Recognition of a Charged Surface on Riboflavin Kinase by an Antibody Fv

A surface that mixes acidic and basic side chains with exposed loop backbone is difficult to bind, because each polar group stripped of water needs a new partner. This site on riboflavin kinase from the Parcubacteria group posed that problem for an antibody Fv. All structures, and all judgements of whether a swap raised, lowered or preserved binding, were computed rather than measured.

Target sequence: MSAPLYSIEGTVIRGAHYGTVLGFPTANLDRNACAKAKGIPLGVYAGIATTHDEKRYRAGIVIGPLEKDVVPKIEAHLLDFSGDLYGRAMLLSLVSFLRPFEDFIDDADLKKQIASDIENIRKIISL

Starting design: VH: QVQLQESGPGLVKPSQTLSLTCSFSGFSLSKAGIYVGWIRQPSGKGLEWLAYIDKADTKIYNPSLKSRLTISKDTSKNQVSLKITSVTAADTAVYFCAREYDGRIDYWGQGTLVTVSS VL: DIQMTQSTSSLSASVGDRVTITCRASQRVGLELAWYQQKPGKAVKLLIYYADKLESGVPSRFSGSGSGTDYTLTISSLQQEDFATYFCQQSLSKYPTFGQGTKLEIK

Backbone model:
């Protein structure tokens, strides 16, 4: 297992929940964590989410889009996770870049892309 | 363009259930990151958040009031409703419907006064 | 539960004054802070989000600052239409909470 490209720690807040409304539950990080992610290339990463209880999950991690002042959103989908993460600390270890961020995929195309991302994350990430 | 309008009973007797409806236009709950819900303000006092609901039917309640609150939606009508059971004079307030988008409450209704009185 | 405190309940100032309204969080909330304006008979209006970002359509005389527990809303040159009550609100936790409000009265 290679060292992560980037590490980001933050508090889970309510956010877009985009993946959740498409059937792929997600967690958003607070804006202070997002500000610390400036300079991380925008896109989708395979990585590891470490929850407050120190459990580790494979994760799809989205960096972007940029907010008005060049601060990216950070959203993570934890594979095989269920539960409530709101208000809890989480560490994201970005291990491998999967693809650039795309803003304009309709919901059906986005679901297909997310399913493909999940397949790749399972292949790439060892816990 | 975005508008939220509260509808309520005006007057409710103690121990009854208060029912509120928010009708909104200029957006729908079909977009990710949108919550619609309720905030109240007793006369001359501060704002108290009550509940939110989103597209996925995620319901979030103020923990001090959770046992008395029920939020629901009708996406075909662009409506969100709130019920508060077992009301007392402490529930007398102006009730606002509000939209939270991506961590900020960017649109509010004008509010509707509900008085709990015999 | 994160408590938001606005220690000043009312403040008097004249048109043209620089006005500062403060808000304190019971724990660090980072950039998860917003400011609202409430006028009698009108819908509440978002002014500032993410602690210092100006909402579209809000006059540039409004600004916000802070990144820990202590936050300020500043009106650089008070206008007559700025008579209102101002609330801070945190969005870090699952449950949004508001300050008690500061009523700005024009002399």

Numbering is sequential along each chain; binder residues are labelled heavy or light, and unlabelled residues belong to the target. In the starting design, which served as the first lead, heavy Y35, Y52, I60 and E100 gathered around target R14. Heavy D102 paired with target R31 and K73, while the light chain reached the acids D30, D69 and D84.

1. Heavy Y52W enlarged a CDR-H2 tyrosine that lay against R14. Predicted binding was far weaker than that of the starting design, which remained the current lead. No reliable pose emerged, so crowding of the arginine by the larger indole was only a possible explanation.

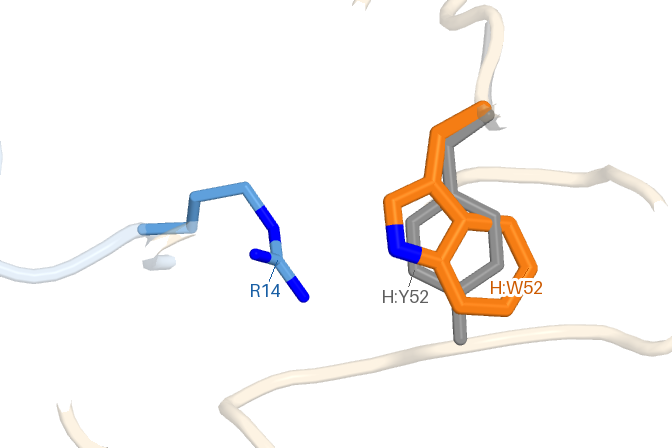
Heavy Y52W beside target R14, overlaid on the earlier pose, with the old side chain gray, the new one orange and the target blue. These views use one predicted model apiece and draw its polar contacts as dashes; some don't hold up in repeat predictions, and the text doesn't count them.

2. Heavy Y35S removed a CDR-H1 ring that touched R14 and hydrogen-bonded to H17, while light L92D replaced a CDR-L3 leucine resting on T11. Modelled with the target, this candidate seemed a far weaker binder than the current lead. It could not be placed with confidence, and either loss of packing surface might have been responsible.

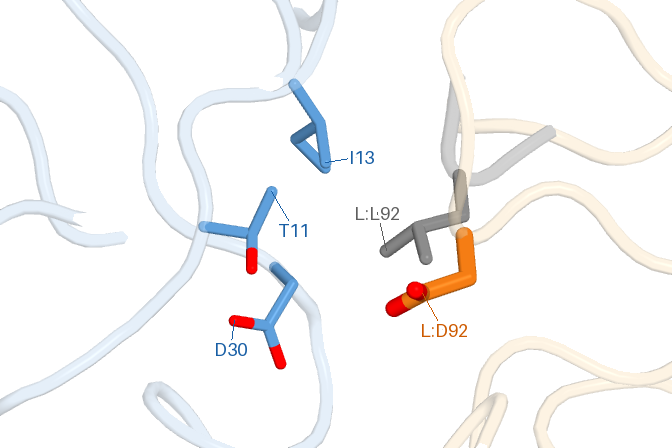
Light L92D with target T11, I13 and D30.

3. Heavy Y35R and heavy I60R put arginines in place of two residues that touched R14, the former also contacting H17. Carrying both, the binder was predicted to bind far worse than the current lead. Its pose was unresolved, although repulsion between the added positive charges and R14 was a plausible cause.

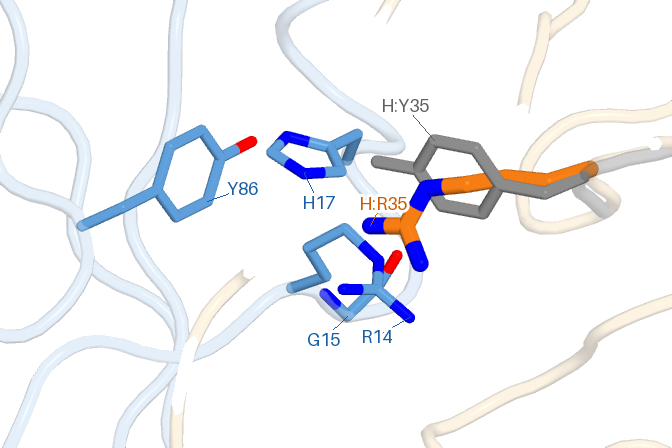
Heavy Y35R on the earlier pose, with target R14, G15, H17 and Y86.

4. Heavy Y35S, removing the ring beside R14 and H17, was combined with heavy D102Q, which neutralized the CDR-H3 partner of R31 and K73. The computed effect was severely detrimental, and the starting design stayed the lead. No dependable structure resulted; lost aromatic packing, lost salt bridges or both could have contributed.

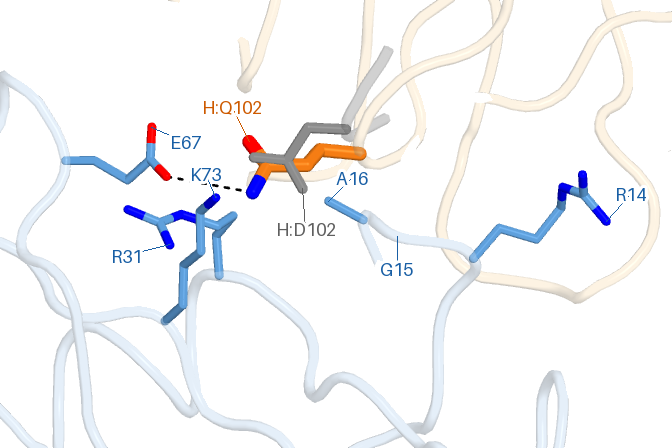
Heavy D102Q with target residues including R31, E67 and K73.

5. Light K53H exchanged a CDR-L2 lysine that formed a salt bridge with D69. Predicted binding was stronger than that of the starting design, and this candidate became the current lead. The histidine stayed against D69 and hydrogen-bonded to it. With K68 adjacent, a largely neutral side chain may have suited the position better than a cation.

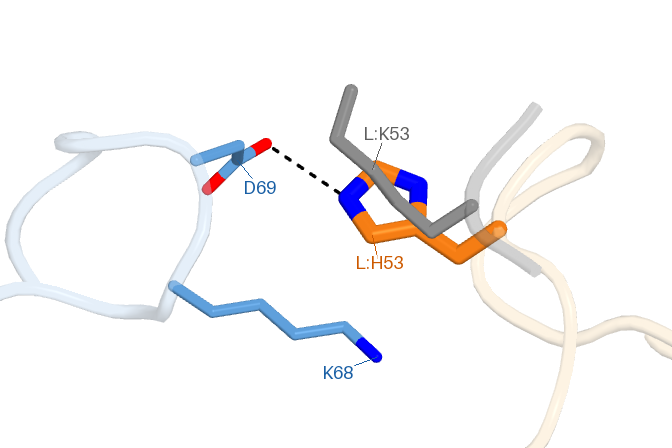
Light K53H with target K68 and D69.

6. Light S91W and light L92Q altered neighboring CDR-L3 residues, a serine that grazed I13 and a leucine that now contacted T11 and D30. In the modelled complex, the candidate appeared a weaker binder than the current lead and was set aside. The tryptophan only brushed I13 and R14, and the glutamine made glancing contacts around T11. Apparently neither replaced the leucine's packing.

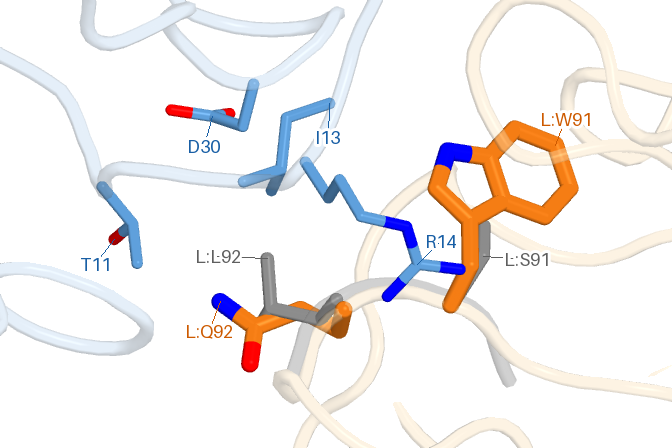
Light S91W and L92Q with target T11, I13, R14 and D30.

7. Heavy A32S added a hydroxyl to a CDR-H1 alanine lying on Y18, and heavy Y35F removed one from the tyrosine, which in the current lead contacted only R14. With these swaps the binder was predicted to bind better, and both were carried forward. The serine lightly touched H17, while the phenylalanine met R14 and Y86. Heavy I60 also gained packing against Y86, and heavy E100 against R14. The ring therefore seemed more useful than its hydroxyl, though neither swap could be credited alone.

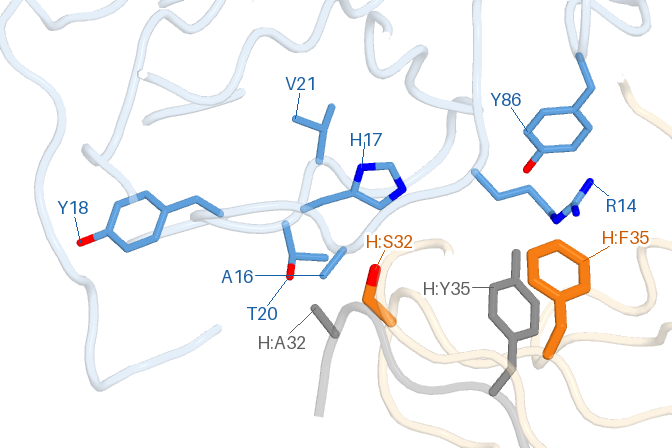
Heavy A32S and Y35F with target residues including R14, H17, Y18 and Y86.

8. Light L92Y replaced the leucine on T11 and D30, and light K94E reversed the charge of a CDR-L3 lysine that paired with D84, lay against Y86 and made a backbone hydrogen bond to R14. The predicted effect was strongly unfavorable relative to the current lead. No trustworthy pose was obtained, but a glutamate facing D84 could have turned attraction into repulsion.

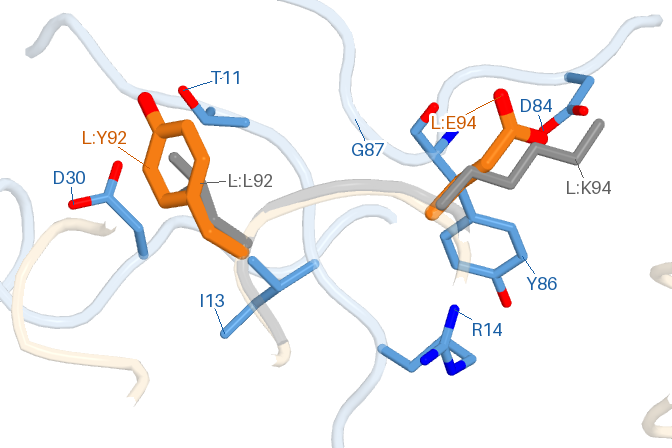
Light L92Y and K94E on the earlier pose, with target residues including T11, D30, D84 and Y86.

9. Light L92Y was next made alone, again replacing the leucine against T11 and D30. Its computed binding was far weaker than that of the current lead. The pose was again uncertain, but the tyrosine was sufficient for a large loss without the charge reversal. Together with the aspartate and glutamine candidates, this suggested a preference for a moderately sized, nonpolar side chain.

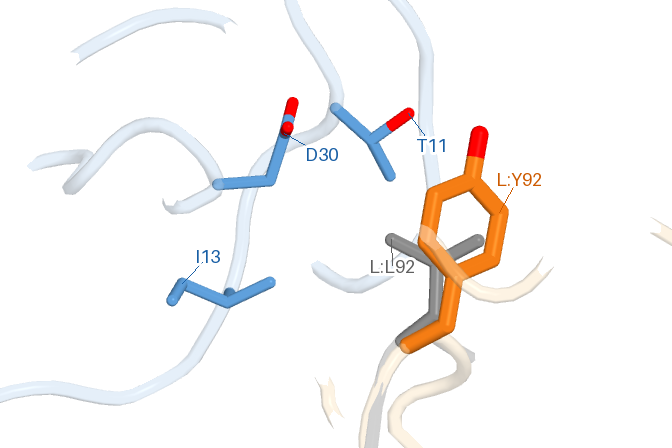
Light L92Y on the earlier pose, with target T11, I13 and D30.

10. Heavy G103Q gave a side chain to a CDR-H3 glycine that scarcely reached R14 and G15, while light H53E replaced the histidine contacting K68 and D69. Modelled in complex, the candidate seemed a stronger binder and became the current lead. The glutamine lay on I13 and hydrogen-bonded to the backbone of R14 and G15, and the glutamate formed salt bridges with R31 and K68. These gains presumably outweighed the loss of the D69 contact and of a hydrogen bond from heavy D102 to the A16 backbone, although each swap's share was unknown.

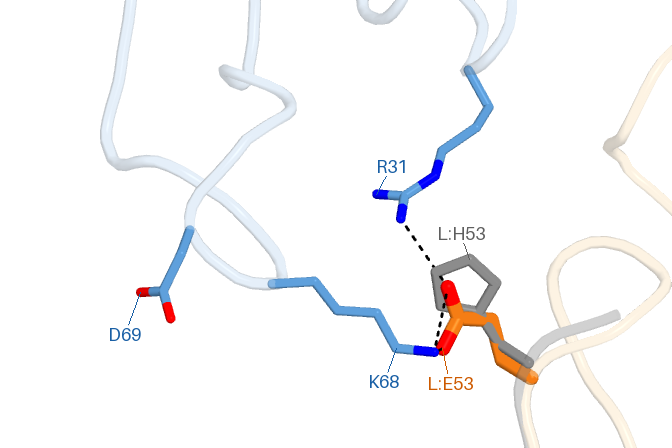
Light H53E with target R31, K68 and D69.

11. Light E55D shortened a CDR-L2 glutamate that had no persistent contact with the target. Carrying it, the binder was expected to bind much like the current lead, which was retained. The aspartate likewise found no partner, consistent with a conservative change outside the interface.

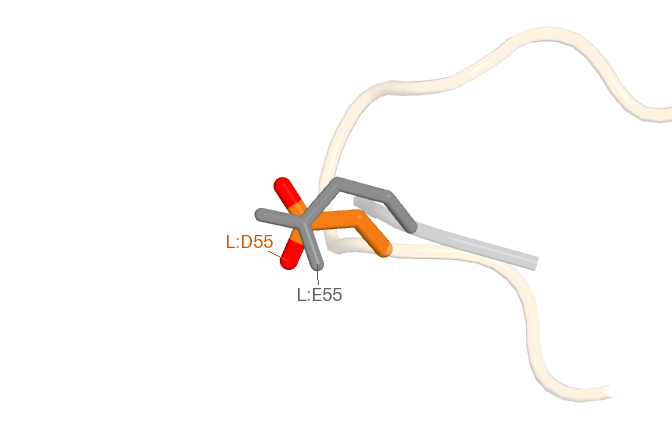
Light E55D, with no target residue near enough to be drawn.

12. Light K94F substituted an aromatic ring for the lysine that engaged D84, Y86 and R14. The effect on predicted binding was highly detrimental, and the lead was unchanged. Phenylalanine preserved the backbone hydrogen bond to R14 and the packing on Y86, but the D84 salt bridge disappeared, as did the contact of light L31 with N32. The charge pair was thus probably the lysine's key contribution.

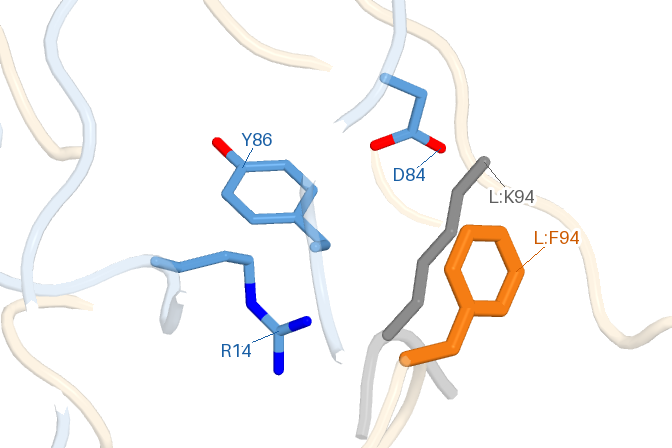
Light K94F with target R14, D84 and Y86.

13. Heavy Y52E placed an acid where the tyrosine had rested against R14. Binding was computed to be weaker than that of the current lead. The glutamate touched R14 and formed a salt bridge with it, yet heavy E100 lost its packing on that arginine and light E53 lost its bridge to K68. Since R14 already had an acidic partner, a second may have been worth less than the ring.

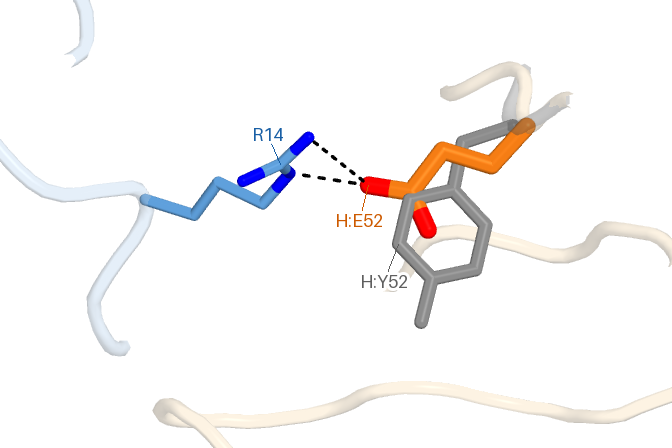
Heavy Y52E with target R14.

14. Light E32K reversed a CDR-L1 glutamate that touched I13 and D30 and hydrogen-bonded to the R31 backbone, while light K94Y replaced the lysine paired with D84. The modelled candidate appeared a far weaker binder than the current lead. It gave no credible pose. Any relief of repulsion near D30 was apparently insufficient, and removal of the D84 partner might alone have explained the result.

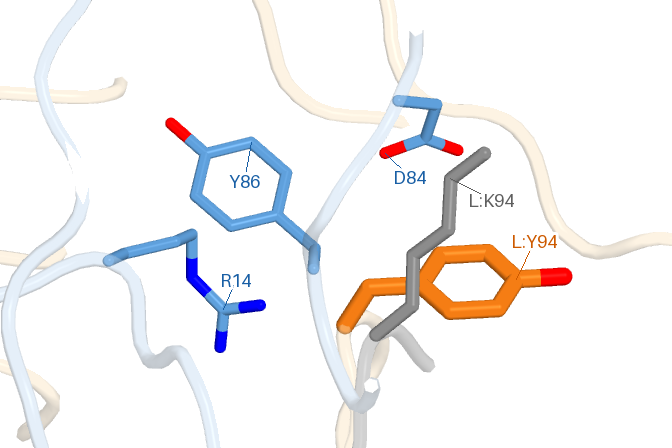
Light K94Y on the earlier pose, with target R14, D84 and Y86.

15. Heavy E100Y and heavy D102H removed the CDR-H3 acids paired with R14 and K73, respectively, the latter acid also lying near E67. Bearing both swaps, the binder was predicted to bind far worse than the current lead. Its placement was uncertain, leaving the loss of charge pairing a likely but unconfirmed reason.

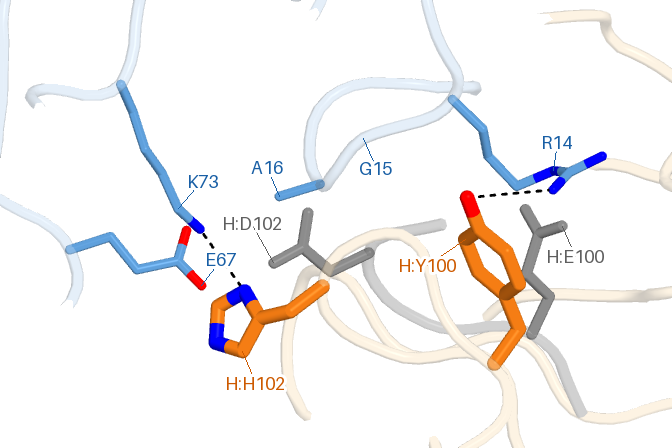
Heavy E100Y and D102H on the earlier pose, with target residues including R14, E67 and K73.

The best design overall was candidate 10, which differed from the start by heavy A32S, Y35F and G103Q and light K53E. It was predicted to bind far better than the starting design, and its interface was modelled with moderate confidence.

Final design: VH: QVQLQESGPGLVKPSQTLSLTCSFSGFSLSKSGIFVGWIRQPSGKGLEWLAYIDKADTKIYNPSLKSRLTISKDTSKNQVSLKITSVTAADTAVYFCAREYDQRIDYWGQGTLVTVSS VL: DIQMTQSTSSLSASVGDRVTITCRASQRVGLELAWYQQKPGKAVKLLIYYADELESGVPSRFSGSGSGTDYTLTISSLQQEDFATYFCQQSLSKYPTFGQGTKLEIK

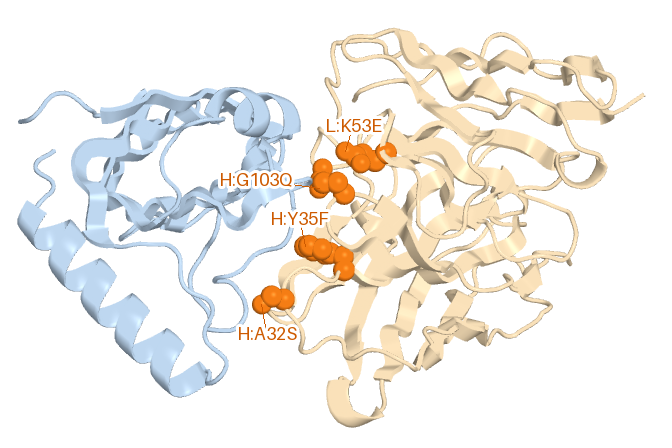
The final complex, with the target pale blue, the binder pale orange and side chains differing from the start as orange spheres.

The predictions favored a binder that surrounded target R14 with phenylalanine at heavy 35, tyrosine at heavy 52 and glutamate at heavy 100. Glutamine at heavy 103 and serine at heavy 32, each introduced alongside another swap, supplied hydrogen bonds to the target backbone, the serine reaching V21 in the final model. Around this center, the preferred arrangement matched charges locally: lysine at light 94 for D84, aspartate at heavy 102 for K73, and glutamate at light 53 for R31 and K68. Leucine suited light 92, against T11.

Single swaps argued against tryptophan or glutamate at heavy 52, tyrosine at light 92 and phenylalanine at light 94. Paired swaps suggested, less directly, that the models also disfavored losing the ring at heavy 35 or the acids of CDR-H3.